# Reading a nanobody interface on a CopG family regulator

The target is a bacterial transcriptional regulator of the CopG family, possibly a single domain of it.

Target sequence: MGERKFKQSDYMSLQLMEIESFRMALSHQSEENVSFQDAVVLWIAQGYADEFRTQYMKNKGEAEPATA

Starting nanobody: QVQLQESGGGLVQAGGSLRLSCAASGRTSSIDLMGWYRQAPGKERELVATILRRDYTIYADSVRGRFTIARDNAKNTVYLQMNSLNPEDTAVYYCNAVRLLRGLRGSENYWGQGTQVTVSS

A model of the two together, with the target as the first chain:
């Protein structure tokens, strides 16, 4: 609460971090520098984008309190 | 927590073929990539081929067109079909599996014991 002054899309920020981790793993495995754009394409094609959305929506639903 | 068992190595004449197999066991449901590396005496280990969970493949230039990687998900097994072998393909071939970790924690790598491939001229 105290340090966050503006509404931010945590969905986008968190997913970009996961995609960057994926990009780094691919680059290590291929011994080539995989671009972020190529990593995004593979992230979607491999189904990780759908899995991320599902898990995010589950976590968001679990974090909301019941109404009083 | 993933164990990999290679098989199919051996001695073959130049121009011949071999098929390597790598069977994965243990906690295999979260493996994201599988592949083959090789190491010849006195050289560094190098990528041969890798395959992602939806069959996207990457090959080293030196093997492209001669080697084919494939996966049988029902058996948790990855194959490397090696055709048109030449003496420069002689090496110990290692199976590798990678599990990607969430939250920028990197990855876990698992390796087999290796299988010798020797190509005589």
């Amino acid at each position: 609460m105290g340090e966050r002054k503006f509404k931010q899309s945590d969905y986008m920020s968190l997913q970009l971090m996961e995609i960057e981790s994926f990009r780094m793993a691919l680059s290590h495995q291929s011994e080539e520098n995989v671009s972020f754009q190529d990593a995004v394409v593979l992230w979607i094609a491999q189904g990780y984008a759908d899995e991320f959305r599902t898990q995010y929506m589950k976590n968001k639903g679990e974090a909301e309190p019941a109404t009083a | 927590q993933v164990q990999l068992q290679e098989s199919g190595g051996g001695l073959v004449q130049a121009g011949g073929s071999l098929r390597l197999s790598c069977a994965a066991s243990g906690r295999t449901s979260s493996i994201d990539l599988m592949g083959w590396y090789r190491q010849a005496p006195g050289k560094e280990r190098e990528l041969v081929a890798t395959i992602l969970r939806r069959d996207y493949t990457i090959y080293a230039d030196s093997v492209r067109g001669r080697f084919t990687i494939a996966r049988d998900n029902a058996k948790n097994t990855v194959y490397l079909q090696m055709n048109s072998l030449n003496p420069e393909d002689t090496a110990v071939y290692y199976c590798n599996a990678v599990r990607l970790l969430r939250g920028l924690r990197g990855s876990e790598n698992y390796w087999g014991q290796g299988t010798q491939v020797t190509v005589s001229s």

The site is mostly helical, formed by target residues between Glu18 and Glu31 and between Leu42 and Phe52. The nanobody meets it with its binding loops, CDR1, CDR2 and CDR3, and part of its framework. Numbering is sequential along each chain and follows no antibody scheme.

Every structure and binding effect here is predicted by computation, not measured. Each variant carries mutations in the parent, the best nanobody so far, and is compared with it.

## 1. Arg54 and Asn109

What happens with isoleucine in place of Arg54 in CDR2 and histidine in place of Asn109 in CDR3?

Result: A predicted loss, so the parent stays. Arg54 lies against target Gln46 and hydrogen-bonds to it and to the Ala45 backbone, while Asn109 hydrogen-bonds to target Gln29. The variant cannot be placed reliably, and neither mutation can be blamed alone.

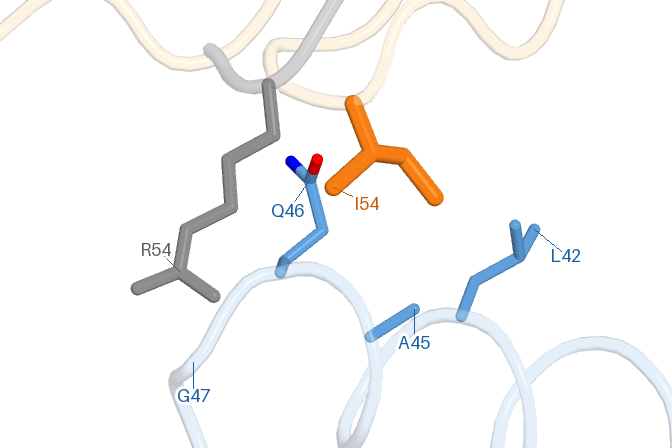
Isoleucine (orange) in place of Arg54 (gray), with target Leu42, Ala45, Gln46 and Gly47 (blue). Dashes in these pictures mark polar contacts in a single prediction; the discussion ignores those that don't recur across predictions.

## 2. Tyr56

How does leucine in place of Tyr56 fare in CDR2?

Result: The modelled interaction gets weaker. Tyr56 rests against target Leu42, whereas the variant's position is uncertain. Leucine is also hydrophobic, which suggests that the ring's size or shape matters.

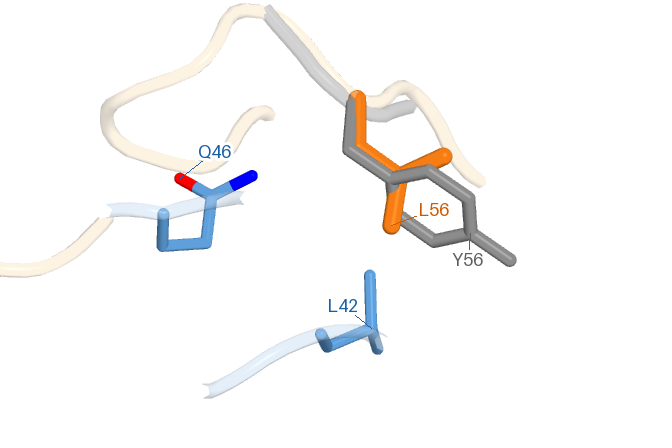
Leucine in place of Tyr56, overlaid on the parent's pose, near target Leu42 and Gln46.

## 3. Tyr56

What about lysine in place of Tyr56?

Result: This variant is predicted to bind more weakly. It has no dependable pose, but a flexible, charged chain is plausibly a poorer partner for target Leu42 than a flat ring.

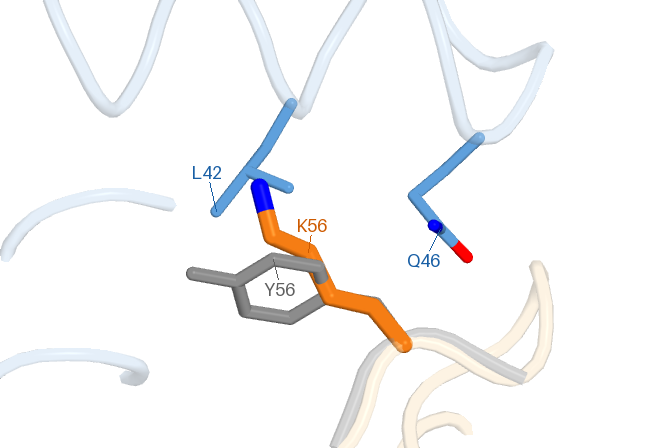
Lysine in place of Tyr56, overlaid on the parent's pose, near target Leu42 and Gln46.

## 4. Leu33

What does isoleucine in place of Leu33 do in CDR1?

Result: A predicted gain, and this variant becomes the parent. Leucine only grazes target Leu26 and Gln29, while isoleucine settles against Gln29. Elsewhere, binder Arg54 gains a hydrogen bond to the target's Gln46 backbone, and binder Leu100 meets target Tyr48. Branching closer to the backbone may fit this surface better.

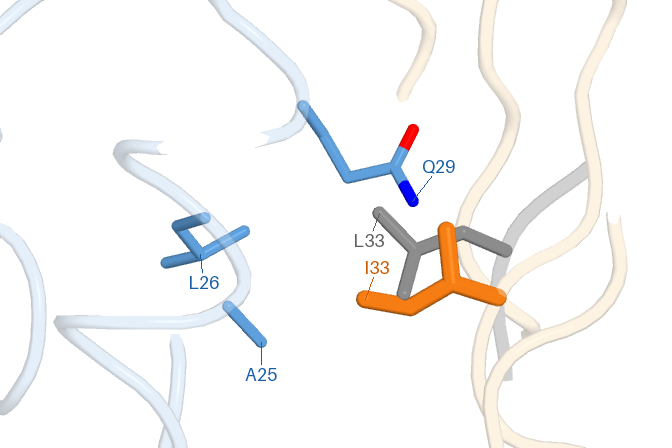
Isoleucine in place of Leu33, beside target Ala25, Leu26 and Gln29.

## 5. Gly103 and Arg105

What follows from alanine in place of Gly103 and glycine in place of Arg105, both in CDR3?

Result: The modelled interaction gets much stronger, and both mutations are carried forward. Local contacts are unchanged: position 103 keeps its backbone hydrogen bond to target Glu18, and position 105 still skims target Ser21. However, binder Arg102 gains a salt bridge to target Glu51, while binder Leu47 and Leu104 lose contacts with target Glu31 and Met17, respectively. Moving the flexible glycine may let the loop settle differently, though neither mutation is tested alone.

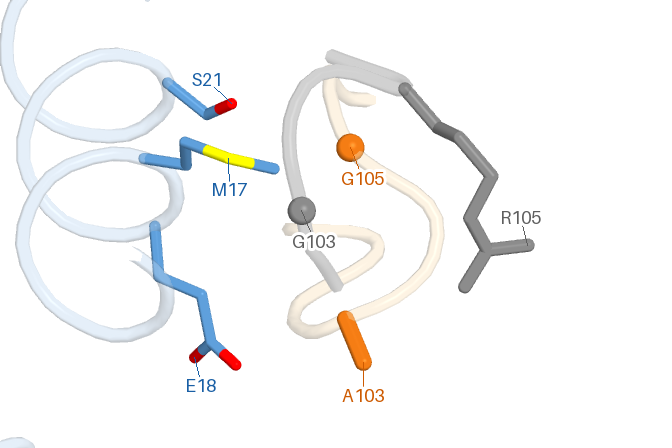
Alanine in place of Gly103 and glycine in place of Arg105, with target Met17, Glu18 and Ser21.

## 6. Arg54 and Arg102

How does the design respond to valine in place of Arg54 and proline in place of Arg102?

Result: A large predicted loss, with no trustworthy pose. In the parent, Arg54 engages target Ala45 and Gln46, and Arg102 forms salt bridges with target Glu18 and Glu51. Proline lacks that charge and restricts the backbone, but valine may contribute too.

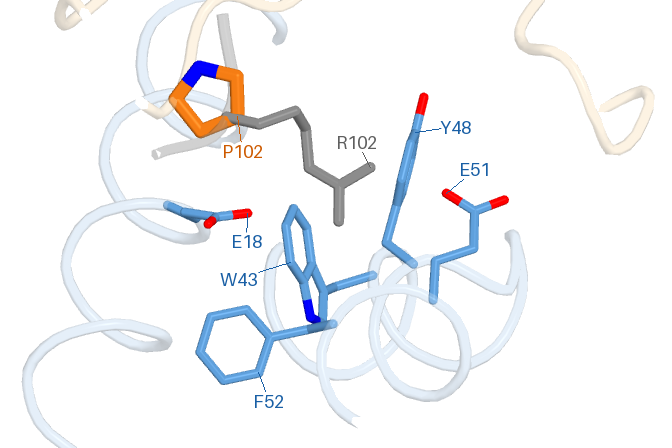
Proline in place of Arg102, overlaid on the parent's pose, near target Glu18, Tyr48 and Glu51.

## 7. Tyr56

What is the effect of glutamate in place of Tyr56?

Result: Predicted binding is much weaker. Tyrosine's packing against target Leu42 gives way to marginal contact with Leu42 and Gln46. The nanobody shifts, and its Tyr37 loses a hydrogen bond to target Gln29. A carboxylate probably suits this nonpolar spot poorly.

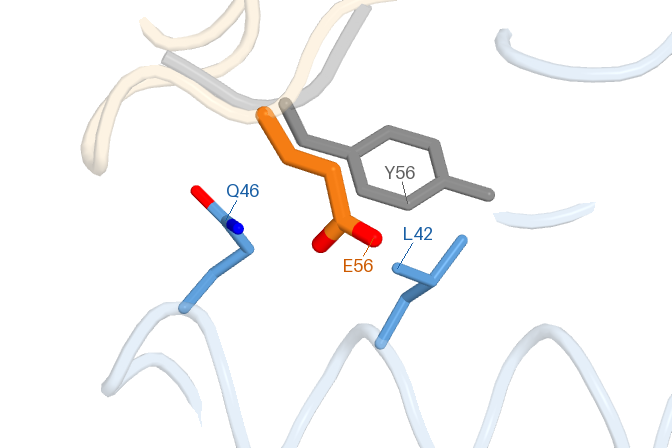
Glutamate in place of Tyr56, near target Leu42 and Gln46.

## 8. Ser107

What comes of arginine in place of Ser107 in CDR3?

Result: The modelled interaction gets far weaker. Serine hardly reaches target Ala25, so lost contacts do not explain this. Arginine's bulk or charge may disturb the loop, but no reliable pose is available to show it.

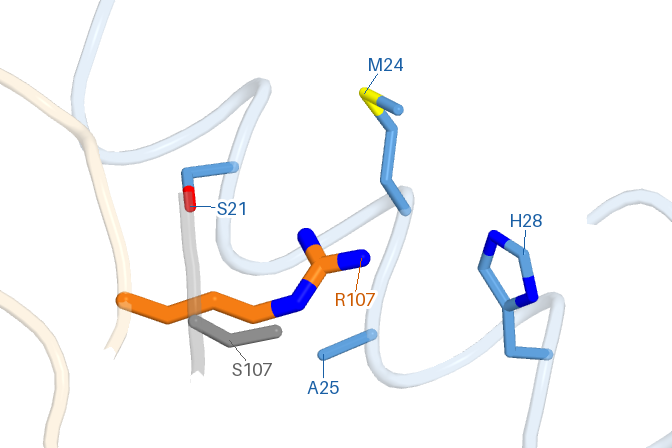
Arginine in place of Ser107, with target Ser21, Met24, Ala25 and His28.

## 9. Tyr56

How does valine in place of Tyr56 compare with the parent?

Result: The predicted loss is large, and the variant's placement is unresolved. Valine may be too short to cover target Leu42 as tyrosine does. Together with leucine, lysine and glutamate, it points to a preference for a broad ring.

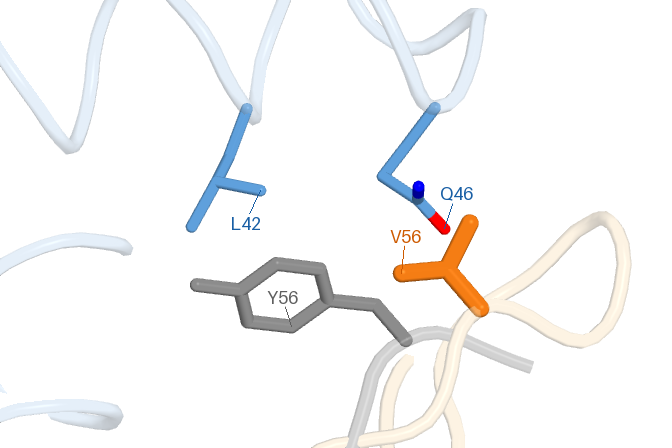
Valine in place of Tyr56, near target Leu42 and Gln46.

## 10. Arg53 and Tyr56

What if CDR2 carries asparagine in place of Arg53 and leucine in place of Tyr56?

Result: The variant is predicted to bind far more weakly and finds no clear pose. Arg53 hydrogen-bonds with target Gln46, leans on target Tyr48 and pairs with target Glu51. Asparagine lacks its reach and charge. Its share is unclear, since leucine alone, replacing the ring beside target Leu42, is unfavorable in variant 2.

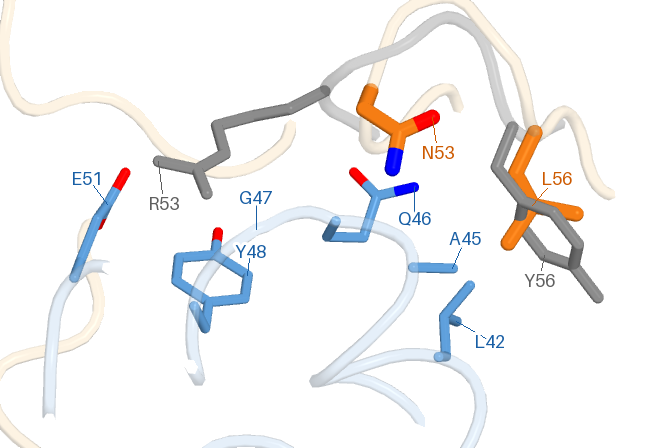
Asparagine in place of Arg53 and leucine in place of Tyr56, overlaid on the parent's pose, with target Leu42, Gln46, Tyr48 and Glu51.

## 11. Asn109

What happens with lysine in place of Asn109 in CDR3?

Result: This variant is predicted to bind more tightly and becomes the parent. Asn109 by now only brushes target Gln29, and lysine makes similarly faint contact with target His28 and Gln29. Binder Leu52 loses its packing against target Leu26, and binder Arg54 its hydrogen bond to the target's Ala45 backbone. The contacts do not explain the gain.

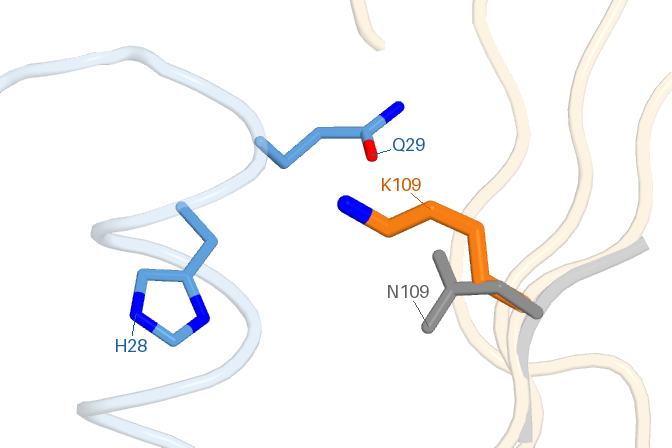
Lysine in place of Asn109, beside target His28 and Gln29.

## 12. Gly35

How does arginine in place of Gly35 fare in CDR1?

Result: A large predicted loss. Glycine scarcely meets target Gln29, whereas arginine hydrogen-bonds to the target's Ala25 backbone. Other binder residues gain contacts with target Ala25, Leu26 and Ala45. Yet target Gln29 loses its packing with binder Ile33 and Thr50, and its backbone hydrogen bond with binder Tyr37. Disturbing that cluster apparently costs more than the new contacts repay.

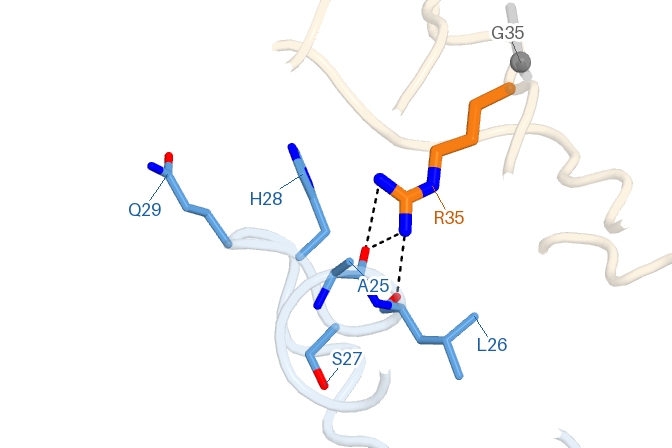
Arginine in place of Gly35, with target Ala25 through Gln29.

## 13. Arg53 and Arg54

What do glutamine in place of Arg53 and glycine in place of Arg54 do together?

Result: The modelled interaction gets much weaker, leaving the pose uncertain. Both CDR2 arginines hydrogen-bond with target Gln46, and Arg53 also reaches target Tyr48 and Glu51. Lost charge or a looser backbone could be responsible, and this variant cannot separate them.

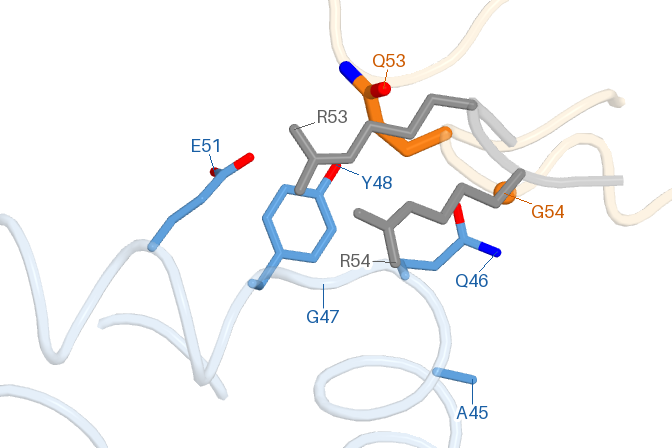
Glutamine in place of Arg53 and glycine in place of Arg54, overlaid on the parent's pose, near target Gln46, Tyr48 and Glu51.

## 14. Gly106

What about arginine in place of Gly106 in CDR3?

Result: Expected binding is far weaker. Gly106 hydrogen-bonds through its backbone to target Ser21. The variant cannot be positioned with confidence, but that close approach may depend on glycine's small size or backbone freedom.

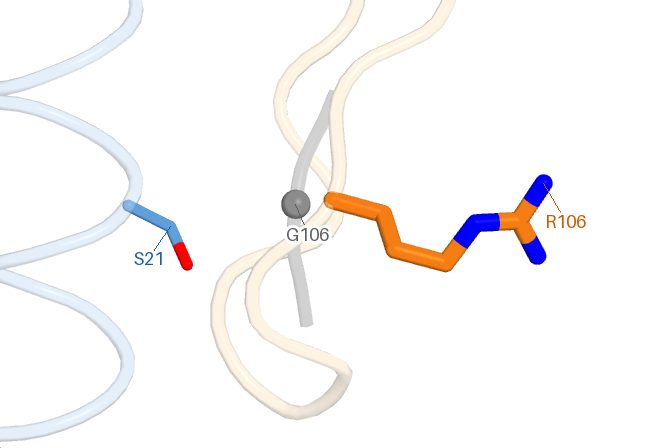
Arginine in place of Gly106, overlaid on the parent's pose, beside target Ser21.

## 15. Arg102

What follows from asparagine in place of Arg102 in CDR3?

Result: The variant is predicted to bind much more weakly. The salt bridges to target Glu18 and Glu51 vanish, leaving only a glancing contact with Glu18. Because this mutation stands alone, it supports the inference from variant 6 that this acidic patch favors a long, positive side chain.

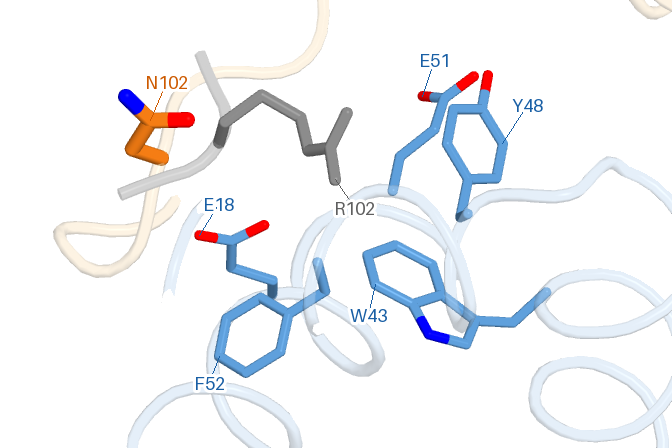
Asparagine in place of Arg102, with target Glu18, Trp43, Tyr48, Glu51 and Phe52.

## 16. Thr50

What does lysine in place of Thr50 do in CDR2?

Result: It brings a large predicted loss. Threonine sits against target Gln29, while the variant has no convincing pose. A long, charged chain may crowd this part of the interface.

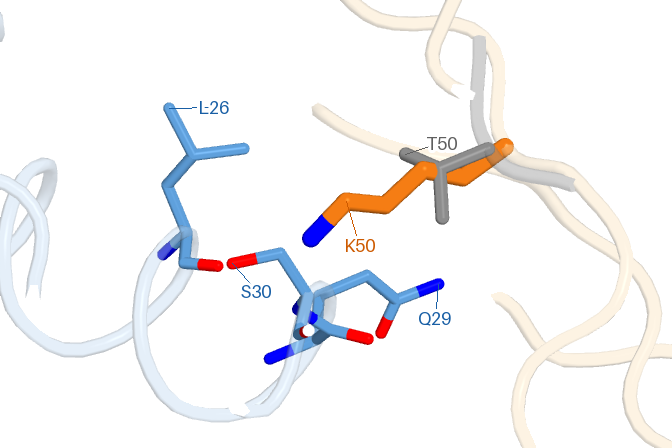
Lysine in place of Thr50, overlaid on the parent's pose, near target Leu26, Gln29 and Ser30.

## What this target wants from a binder

The best design is variant 11, with isoleucine in place of Leu33, alanine in place of Gly103, glycine in place of Arg105 and lysine in place of Asn109. It is predicted to bind far more tightly than the starting nanobody, through a confidently modelled interface.

Final sequence: QVQLQESGGGLVQAGGSLRLSCAASGRTSSIDIMGWYRQAPGKERELVATILRRDYTIYADSVRGRFTIARDNAKNTVYLQMNSLNPEDTAVYYCNAVRLLRALGGSEKYWGQGTQVTVSS

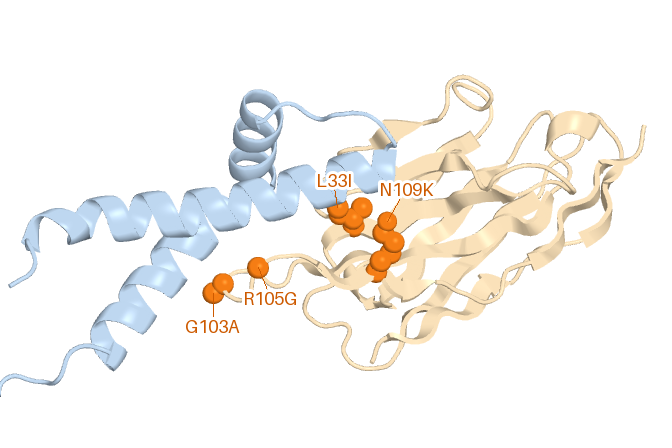
The final complex, with the target pale blue, the binder pale orange and side chains that differ from the start as orange spheres.

The predictions favor long, positive side chains facing the target's acids: binder Arg102 at Glu18 and Glu51, and binder Arg53 at Glu51. They also favor a close fit around target Gln29, with packing from binder Ile33 and Thr50 and hydrogen bonds from binder Tyr37 and Asn96. Against target Leu42, binder Tyr56 outperforms every replacement tried, although no other aromatic residue is tested.

Binder backbone atoms contribute too: Arg53 and Arg54 hydrogen-bond to target Gln46, Ala103 to target Glu18, and Gly106 to target Ser21. Binder Asp32 and Leu100 cover target Tyr48, but no variant probes them. In CDR3, Ala103 and Gly105 are favored as a pair, and Lys109 for reasons the contacts leave open.

The predictions disfavor removing the salt-bridging arginines, giving up the ring at binder position 56, or putting long, positive side chains at the small binder positions 35, 50, 106 and 107.